The target was a bacterial polymer-forming cytoskeletal protein, or possibly one domain of it. The site was a set of beta strands toward its C-terminal end, together with a short glycine-rich loop.

Here is the target sequence: MSEGNPKGNLFVGAGVTANGTMTAPGLIVIDGAVDGVLNASAIDITRNGIVKGETTATNIRVAGQLMNTSTAHQSLLIEATGEVTGDITYGDLEIQKGGNISGTIISTPPKR

And here is the starting minibinder, 63 residues long: SDFRFEKGDSVLYLRIRDDRPRLRNNGSTLSVTFLDNEIFVTLDGERYRIRLVDGEWEAEVLP

Co-folded model of the target and the binder:
Amino acid sequence: MSEGNPKGNLFVGAGVTANGTMTAPGLIVIDGAVDGVLNASAIDITRNGIVKGETTATNIRVAGQLMNTSTAHQSLLIEATGEVTGDITYGDLEIQKGGNISGTIISTPPKR
Amino acid sequence: SDFRFEKGDSVLYLRIRDDRPRLRNNGSTLSVTFLDNEIFVTLDGERYRIRLVDGEWEAEVLP
Repeated sequence: MSEGNPKGNLFVGAGVTANGTMTAPGLIVIDGAVDGVLNASAIDITRNGIVKGETTATNIRVAGQLMNTSTAHQSLLIEATGEVTGDITYGDLEIQKGGNISGTIISTPPKR
Repeated sequence: SDFRFEKGDSVLYLRIRDDRPRLRNNGSTLSVTFLDNEIFVTLDGERYRIRLVDGEWEAEVLP
């Protein structure tokens, strides 16, 4: 385990389909399709990104599609082309013009 | 602009600063769509439209 290394990042490029559990201490960027479990400090789902399964991060930014179960411990930002559906837990939620969120949704208090 | 929407035990707070909507809620079936300077909210089946009227955001209940 590499302590003090904030640079553990993962990129799933356009045209890639990935299944399974992906954990990164830093940033995961999804420009392709993922079905499975994502855990990271930050997750960025681009306009091309499609994610279903279980997504957990401190901060999540969505310009594509995020489905099933998601948890953003601090911030969830839904951008102009973003669509978030399913069971969603967030600290703070911002939605930009064009964005959509729908489902069973709850905010939790941000960490003190 | 600050808005508070309620249905039964469900509560949604909507805060709009600089045309940037931010939300907090206590667990509910919720849908929020931001389209053409209007925000549509469904909170446990209750429907609202929040629109920009003469520089101010205003909310109304939809049938």

Everything said here about binding, structures and outcomes alike, came from computational prediction rather than measurement. In the starting model, the binder's third strand paired with target L93 and I95, while its fourth ran along target I101, G103 and I105. Between those stretches lay the target loop, K97 to G99. As we go, residues numbered up to 63 are the binder's, and higher numbers are the target's. A script chose the mutations, making each candidate from the running best.

## Candidate 1

We begin with R24A, which was predicted to bind far worse than the start. On the third strand, arginine had formed a salt bridge with target D92 and a hydrogen bond to the backbone of G91. Alanine's side chain could supply neither, which may be why the binder could no longer be placed reliably.

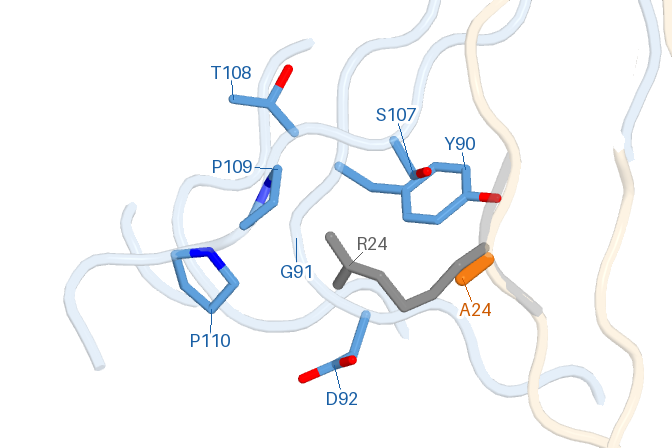
R24A near target G91 and D92, with the old side chain in gray, the new in orange and target residues in blue. In every panel, a dashed line is a polar contact in that particular model; the discussion ignores those that don't recur across predictions.

## Candidate 2

T29Q, on the fourth strand, was predicted to improve binding. Threonine had only grazed target G103, whereas glutamine made a hydrogen bond to T104. Its longer side chain presumably brought a polar group within reach of that partner. This became the running best.

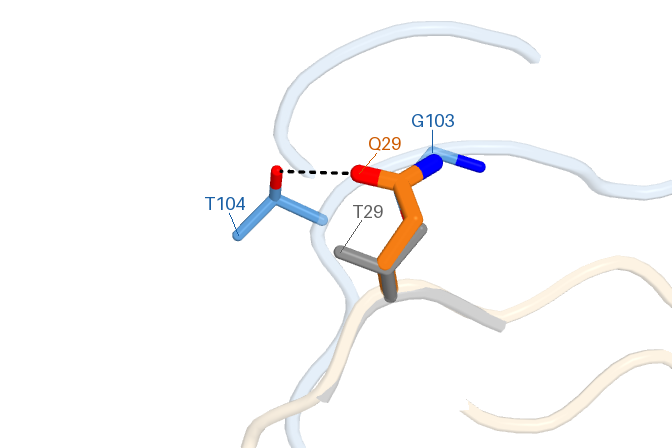
T29Q beside target G103 and T104.

## Candidate 3

With N25S, the design was far less likely to bind, by the model. On the third strand, N25 had packed against target I105 and joined a network of hydrogen bonds with Y90, I105 and S107. The variant's placement was uncertain, but serine probably could not reproduce the amide's geometry.

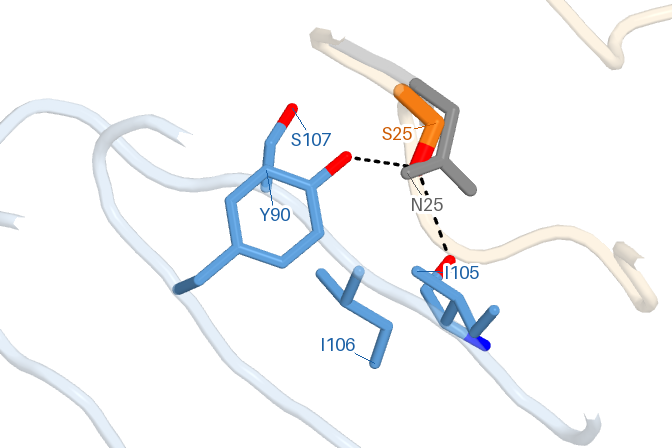
N25S among target Y90, I105 and S107.

## Candidate 4

Next came R22E, L23I, S31D and V32D, together predicted to destabilize the complex greatly. Binder R22 had rested against target E94, L23 against L93, S31 against S102, and V32 against I95 and I101. No dependable structure emerged. Putting one acid beside E94 and another between two isoleucines was plausibly costly, though neither change was tested alone.

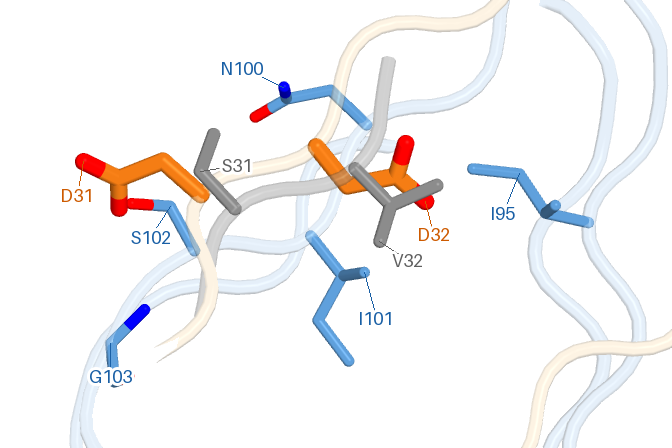
V32D and S31D laid onto the earlier design's pose, near target I95, I101 and S102.

## Candidate 5

The pair R24K and Q29R was far inferior by the score, and left the binder's position in doubt. In the running best, R24 had bonded through its backbone to target Y90, and Q29 had bonded to T104. Lysine kept the positive charge, but either mutation could have caused the drop.

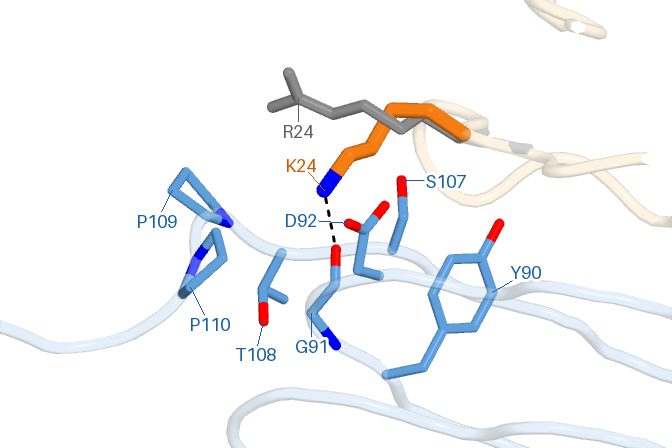
R24K near target Y90, G91 and D92.

## Candidate 6

On its own, F34T was predicted to impair binding severely. At the end of the fourth strand, phenylalanine had lain against target I95, Q96 and K97, its backbone bonded to G98 and G99. Threonine offered much less nonpolar surface, apparently too little in this setting, and the model settled on no convincing arrangement.

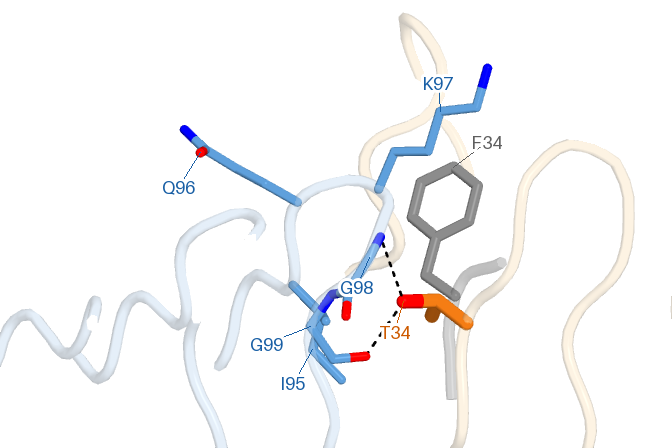
F34T beside target I95 through G99.

## Candidate 7

Combining L23F, N25E, N26I and N37K made binding much less likely, by the model. L23 had paired with target L93, and N25 had held its polar network. In the binder's loops, N26 had brushed I106 and N37 had bonded to K97. Without a trustworthy structure, we can only suspect the altered network, the bulkier ring or repulsion between lysines.

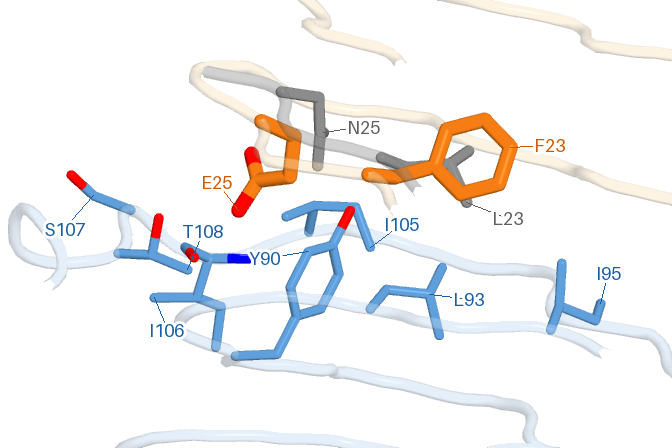
N25E and L23F near target Y90, L93 and I105.

## Candidate 8

A candidate carrying L23M, G27K, L30F and V32I was predicted to bind far worse. G27 had made only glancing contact, but the other three had packed against target L93, I95, I101 and I105. Their replacements stayed hydrophobic, so shape may have mattered, although the pose was too uncertain to show it.

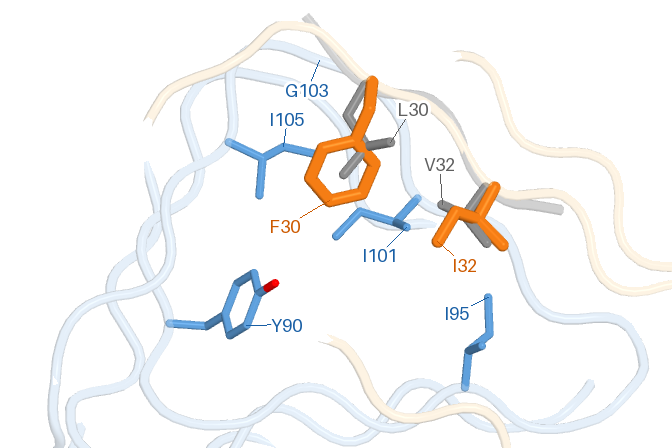
V32I and L30F near target I95, I101 and I105.

## Candidate 9

S31A with V32I was also much inferior by the score, with no reliable placement. Serine had sat against target S102, and valine against I95 and I101. Perhaps valine's niche had no room for an extra carbon, but the loss of serine's hydroxyl could equally have contributed.

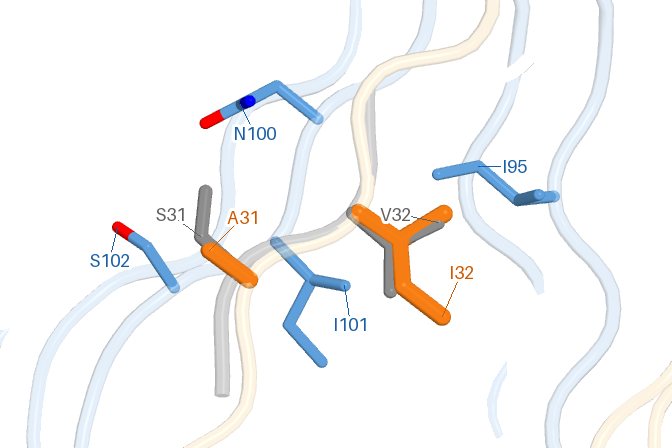
V32I and S31A beside target I95, I101 and S102.

## Candidate 10

Together, R22P, Q29E, L30E and F34L were predicted to destabilize the complex severely. The original residues had contacted target E94, T104, I105 and the region around K97, respectively, and the new contacts could not be established. Proline may have disrupted the third strand, while glutamate at 30 put charge where leucine had met a nonpolar partner.

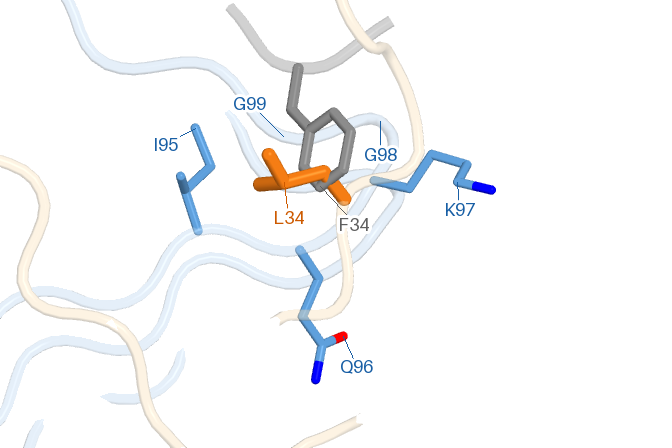
F34L laid onto the earlier design's pose, beside target I95 through G99.

## Candidate 11

P21I with F34T was predicted to bind far better. Binder I21 kept the backbone bond to target I95, though not proline's packing there. T34 traded the ring's packing for hydrogen bonds to the backbone of G98 and G99, and its own backbone bonded to N100. Binder D19 and D36 gained backbone bonds to K97, while T33 lost its bond to N100 and N37 its bond to K97.

Notice that only P21I separated this from candidate 6. Replacing proline with a strand-friendly residue may have let the binder settle where threonine's hydroxyl could reach the glycine loop. P21I was never tried alone, and both mutations joined T29Q in the running best.

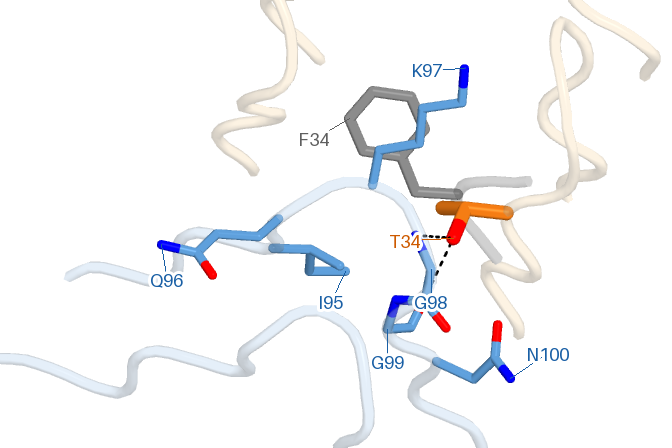
F34T near target G98, G99 and N100.

## Candidate 12

R17I and D36E gave a design that was superior by the score, and both were carried forward. Position 17, on the second strand, had no stable target contact before or after. Loop residue 36 went from a backbone bond with target K97 to a marginal touch. These contacts did not explain the gain.

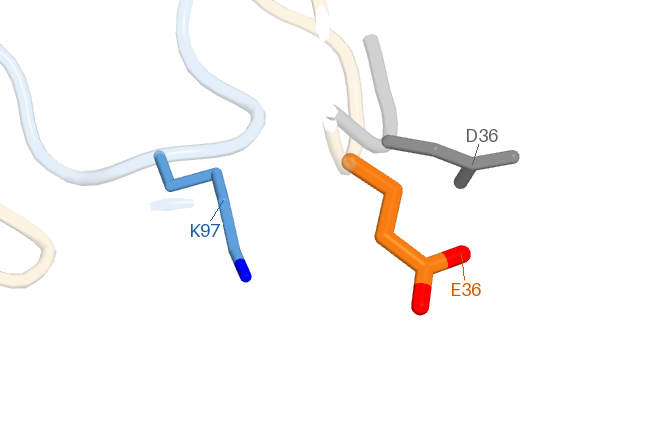
D36E beside target K97.

## Candidate 13

The model predicted that D19E and L30A would greatly impair binding. E19 added a salt bridge with target K97, and A30 still contacted G103 and I105, but binder L23 lost its packing against I95. Shrinking leucine may have loosened the hydrophobic cluster by more than a salt bridge could repay.

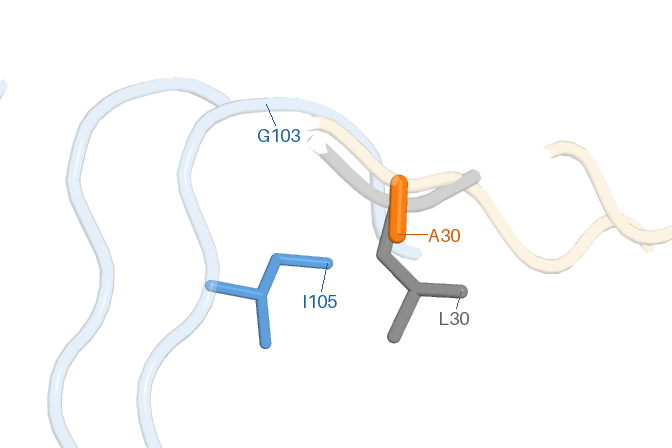
L30A beside target G103 and I105.

## Candidate 14

With S28L and T33H, both on the fourth strand, the candidate was much less likely to bind, by the model. L28 kept the backbone bond to target I105, H33 gained packing against N100, and binder D19 stopped packing against K97. Such modest shifts left the size of the drop unexplained.

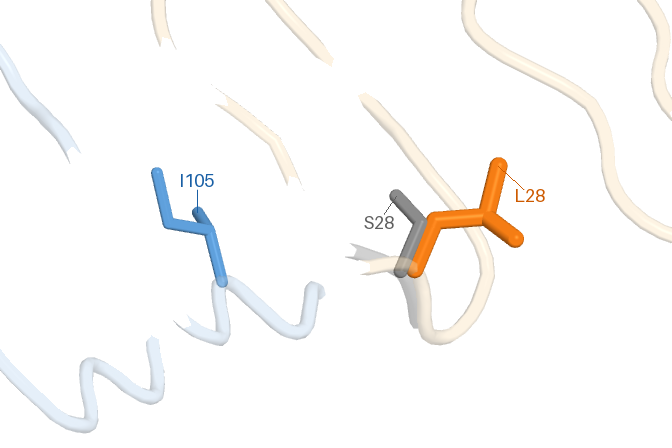
S28L beside target I105.

## Candidate 15

The set I21A, Q29A, L30V and T34E was far inferior by the score and yielded no credible complex. It shortened the residues next to target I95, T104 and I105. It also replaced the threonine hydroxyl at G98 and G99 with a carboxylate, which cannot donate hydrogen bonds. Any of these changes could have mattered.

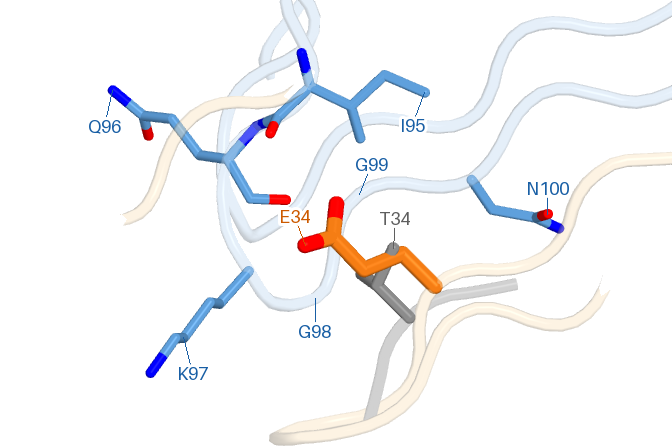
T34E near target G98, G99 and N100.

## Candidate 16

D19P, R20M, T33H and L35Q were jointly predicted to stabilize the complex, and all entered the running best. P19 kept its backbone bond to target K97. M20 gave up a salt bridge with E94 but laid its flexible chain against both E94 and Q96. H33 packed against N100, and Q35 skimmed the target loop.

Nearby, binder D18 gained a salt bridge with K97, I21 packed against that lysine, and T34 added a backbone bond to G98. A closer fit around the loop seems a reasonable explanation, though no single mutation can take the credit. T33H had also appeared in candidate 14, so that loss may have reflected S28L or the different surroundings.

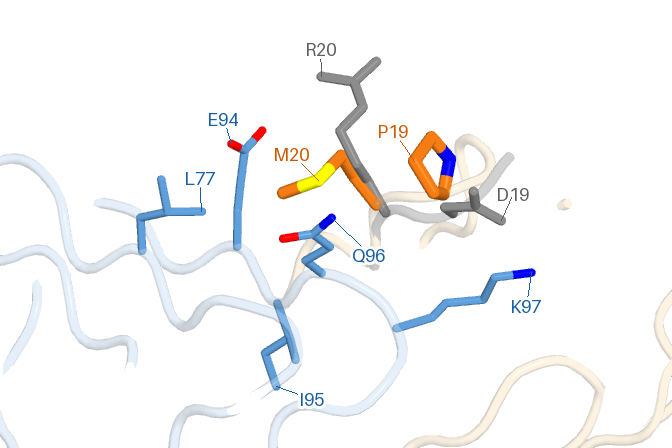
R20M and D19P near target E94, Q96 and K97.

## Candidate 17

After M20I and N25Q, the design was predicted to bind much worse. I20 still packed against target E94 and Q96. Q25 stayed against I105 but lost the hydrogen bonds to Y90, I105 and S107, suggesting that its amide reached too far. Binder L23 also lost its packing against I95, and Q29 shifted its packing from T104 to G103.

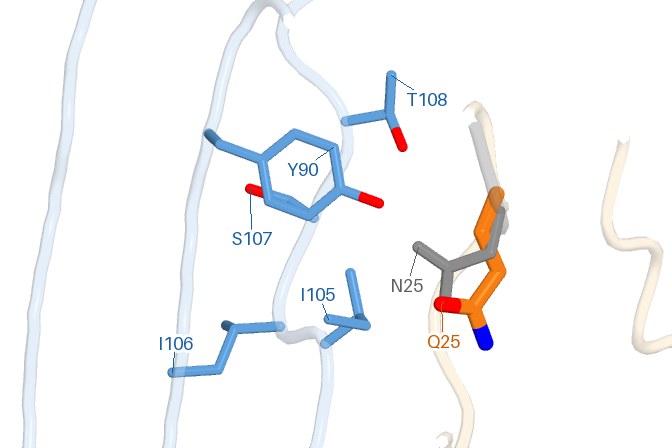
N25Q among target Y90, I105 and S107.

## Candidate 18

R22Q and L30E were predicted to destabilize the complex markedly. At target E94, a salt bridge gave way to a hydrogen bond from Q22. E30 kept its contacts but set a charge against nonpolar I105, and binder N25 lost its backbone bond to Y90. Both mutations plausibly carried a cost.

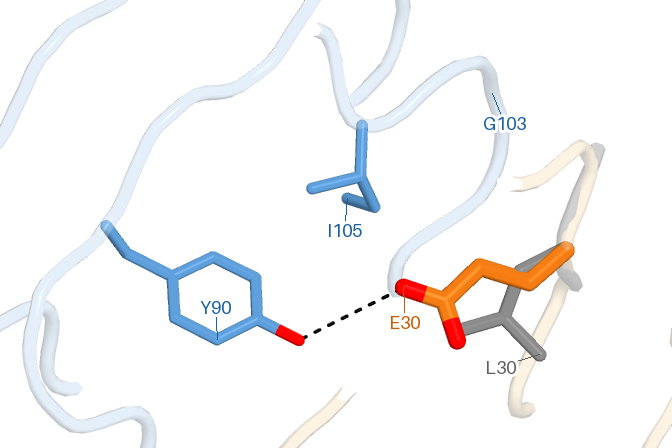
L30E near target Y90, G103 and I105.

## Candidate 19

The single mutation E36N was predicted to impair binding. Glutamate had held target K97 through a salt bridge and a backbone bond, while neutral asparagine hardly reached it. Binder I21 also lost its packing against K97, and T34 its backbone pairing with G98 and G99, so the acid probably helped seat this whole end of the interface.

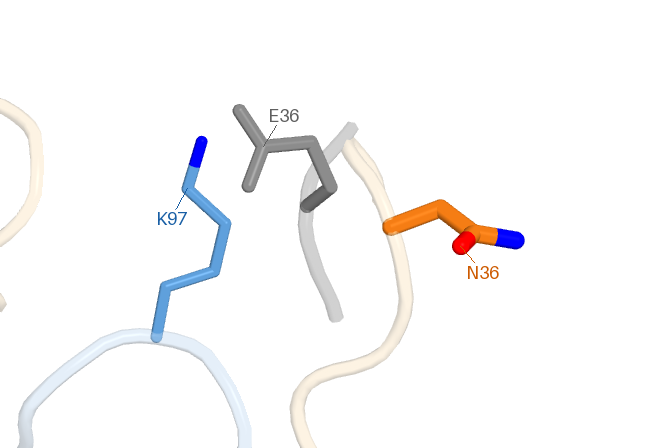
E36N beside target K97.

## What the target wanted

The overall best was candidate 16, which carried R17I, D19P, R20M, P21I, T29Q, T33H, F34T, L35Q and D36E. It was predicted to bind far better than the start, and its interface was modelled with confidence.

Here is its sequence: SDFRFEKGDSVLYLRIIDPMIRLRNNGSQLSVHTQENEIFVTLDGERYRIRLVDGEWEAEVLP

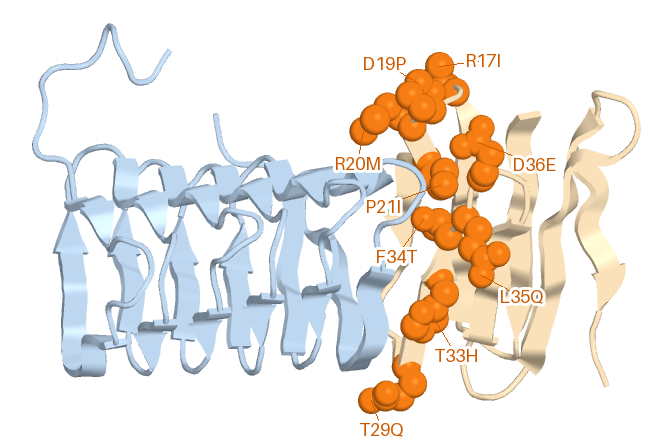
The whole final complex, with the target in pale blue, the binder in pale orange and side chains that differ from the start as orange spheres.

So what should we take away? The predictions favored two binder strands pairing backbone to backbone with the target, through positions 21, 23 and 25 on one and 28, 30, 32 and 34 on the other. Aliphatic L23, L30 and V32 covered target L93, I95, I101 and I105. Asparagine at 25 suited the polar network around Y90 and S107, glutamine at 29 reached T104, and arginine at 22 complemented E94. Arginine at 24 was worth keeping too, although the final contacts did not show why.

Around target K97, the predictions favored acids at 36 and perhaps 18, with M20 and H33 packing on the flanking strands. Threonine at 34 suited the glycine loop when position 21 was isoleucine, but not when it was proline.

They disfavored shortening or lengthening N25, trimming R24 to alanine and neutralizing E36. Candidates that reshaped the aliphatic cluster or put acids into it also fared poorly, though always with several mutations at once. In the models, this target preferred well-paired strands, a closely fitted nonpolar center and precisely placed polar groups at either end.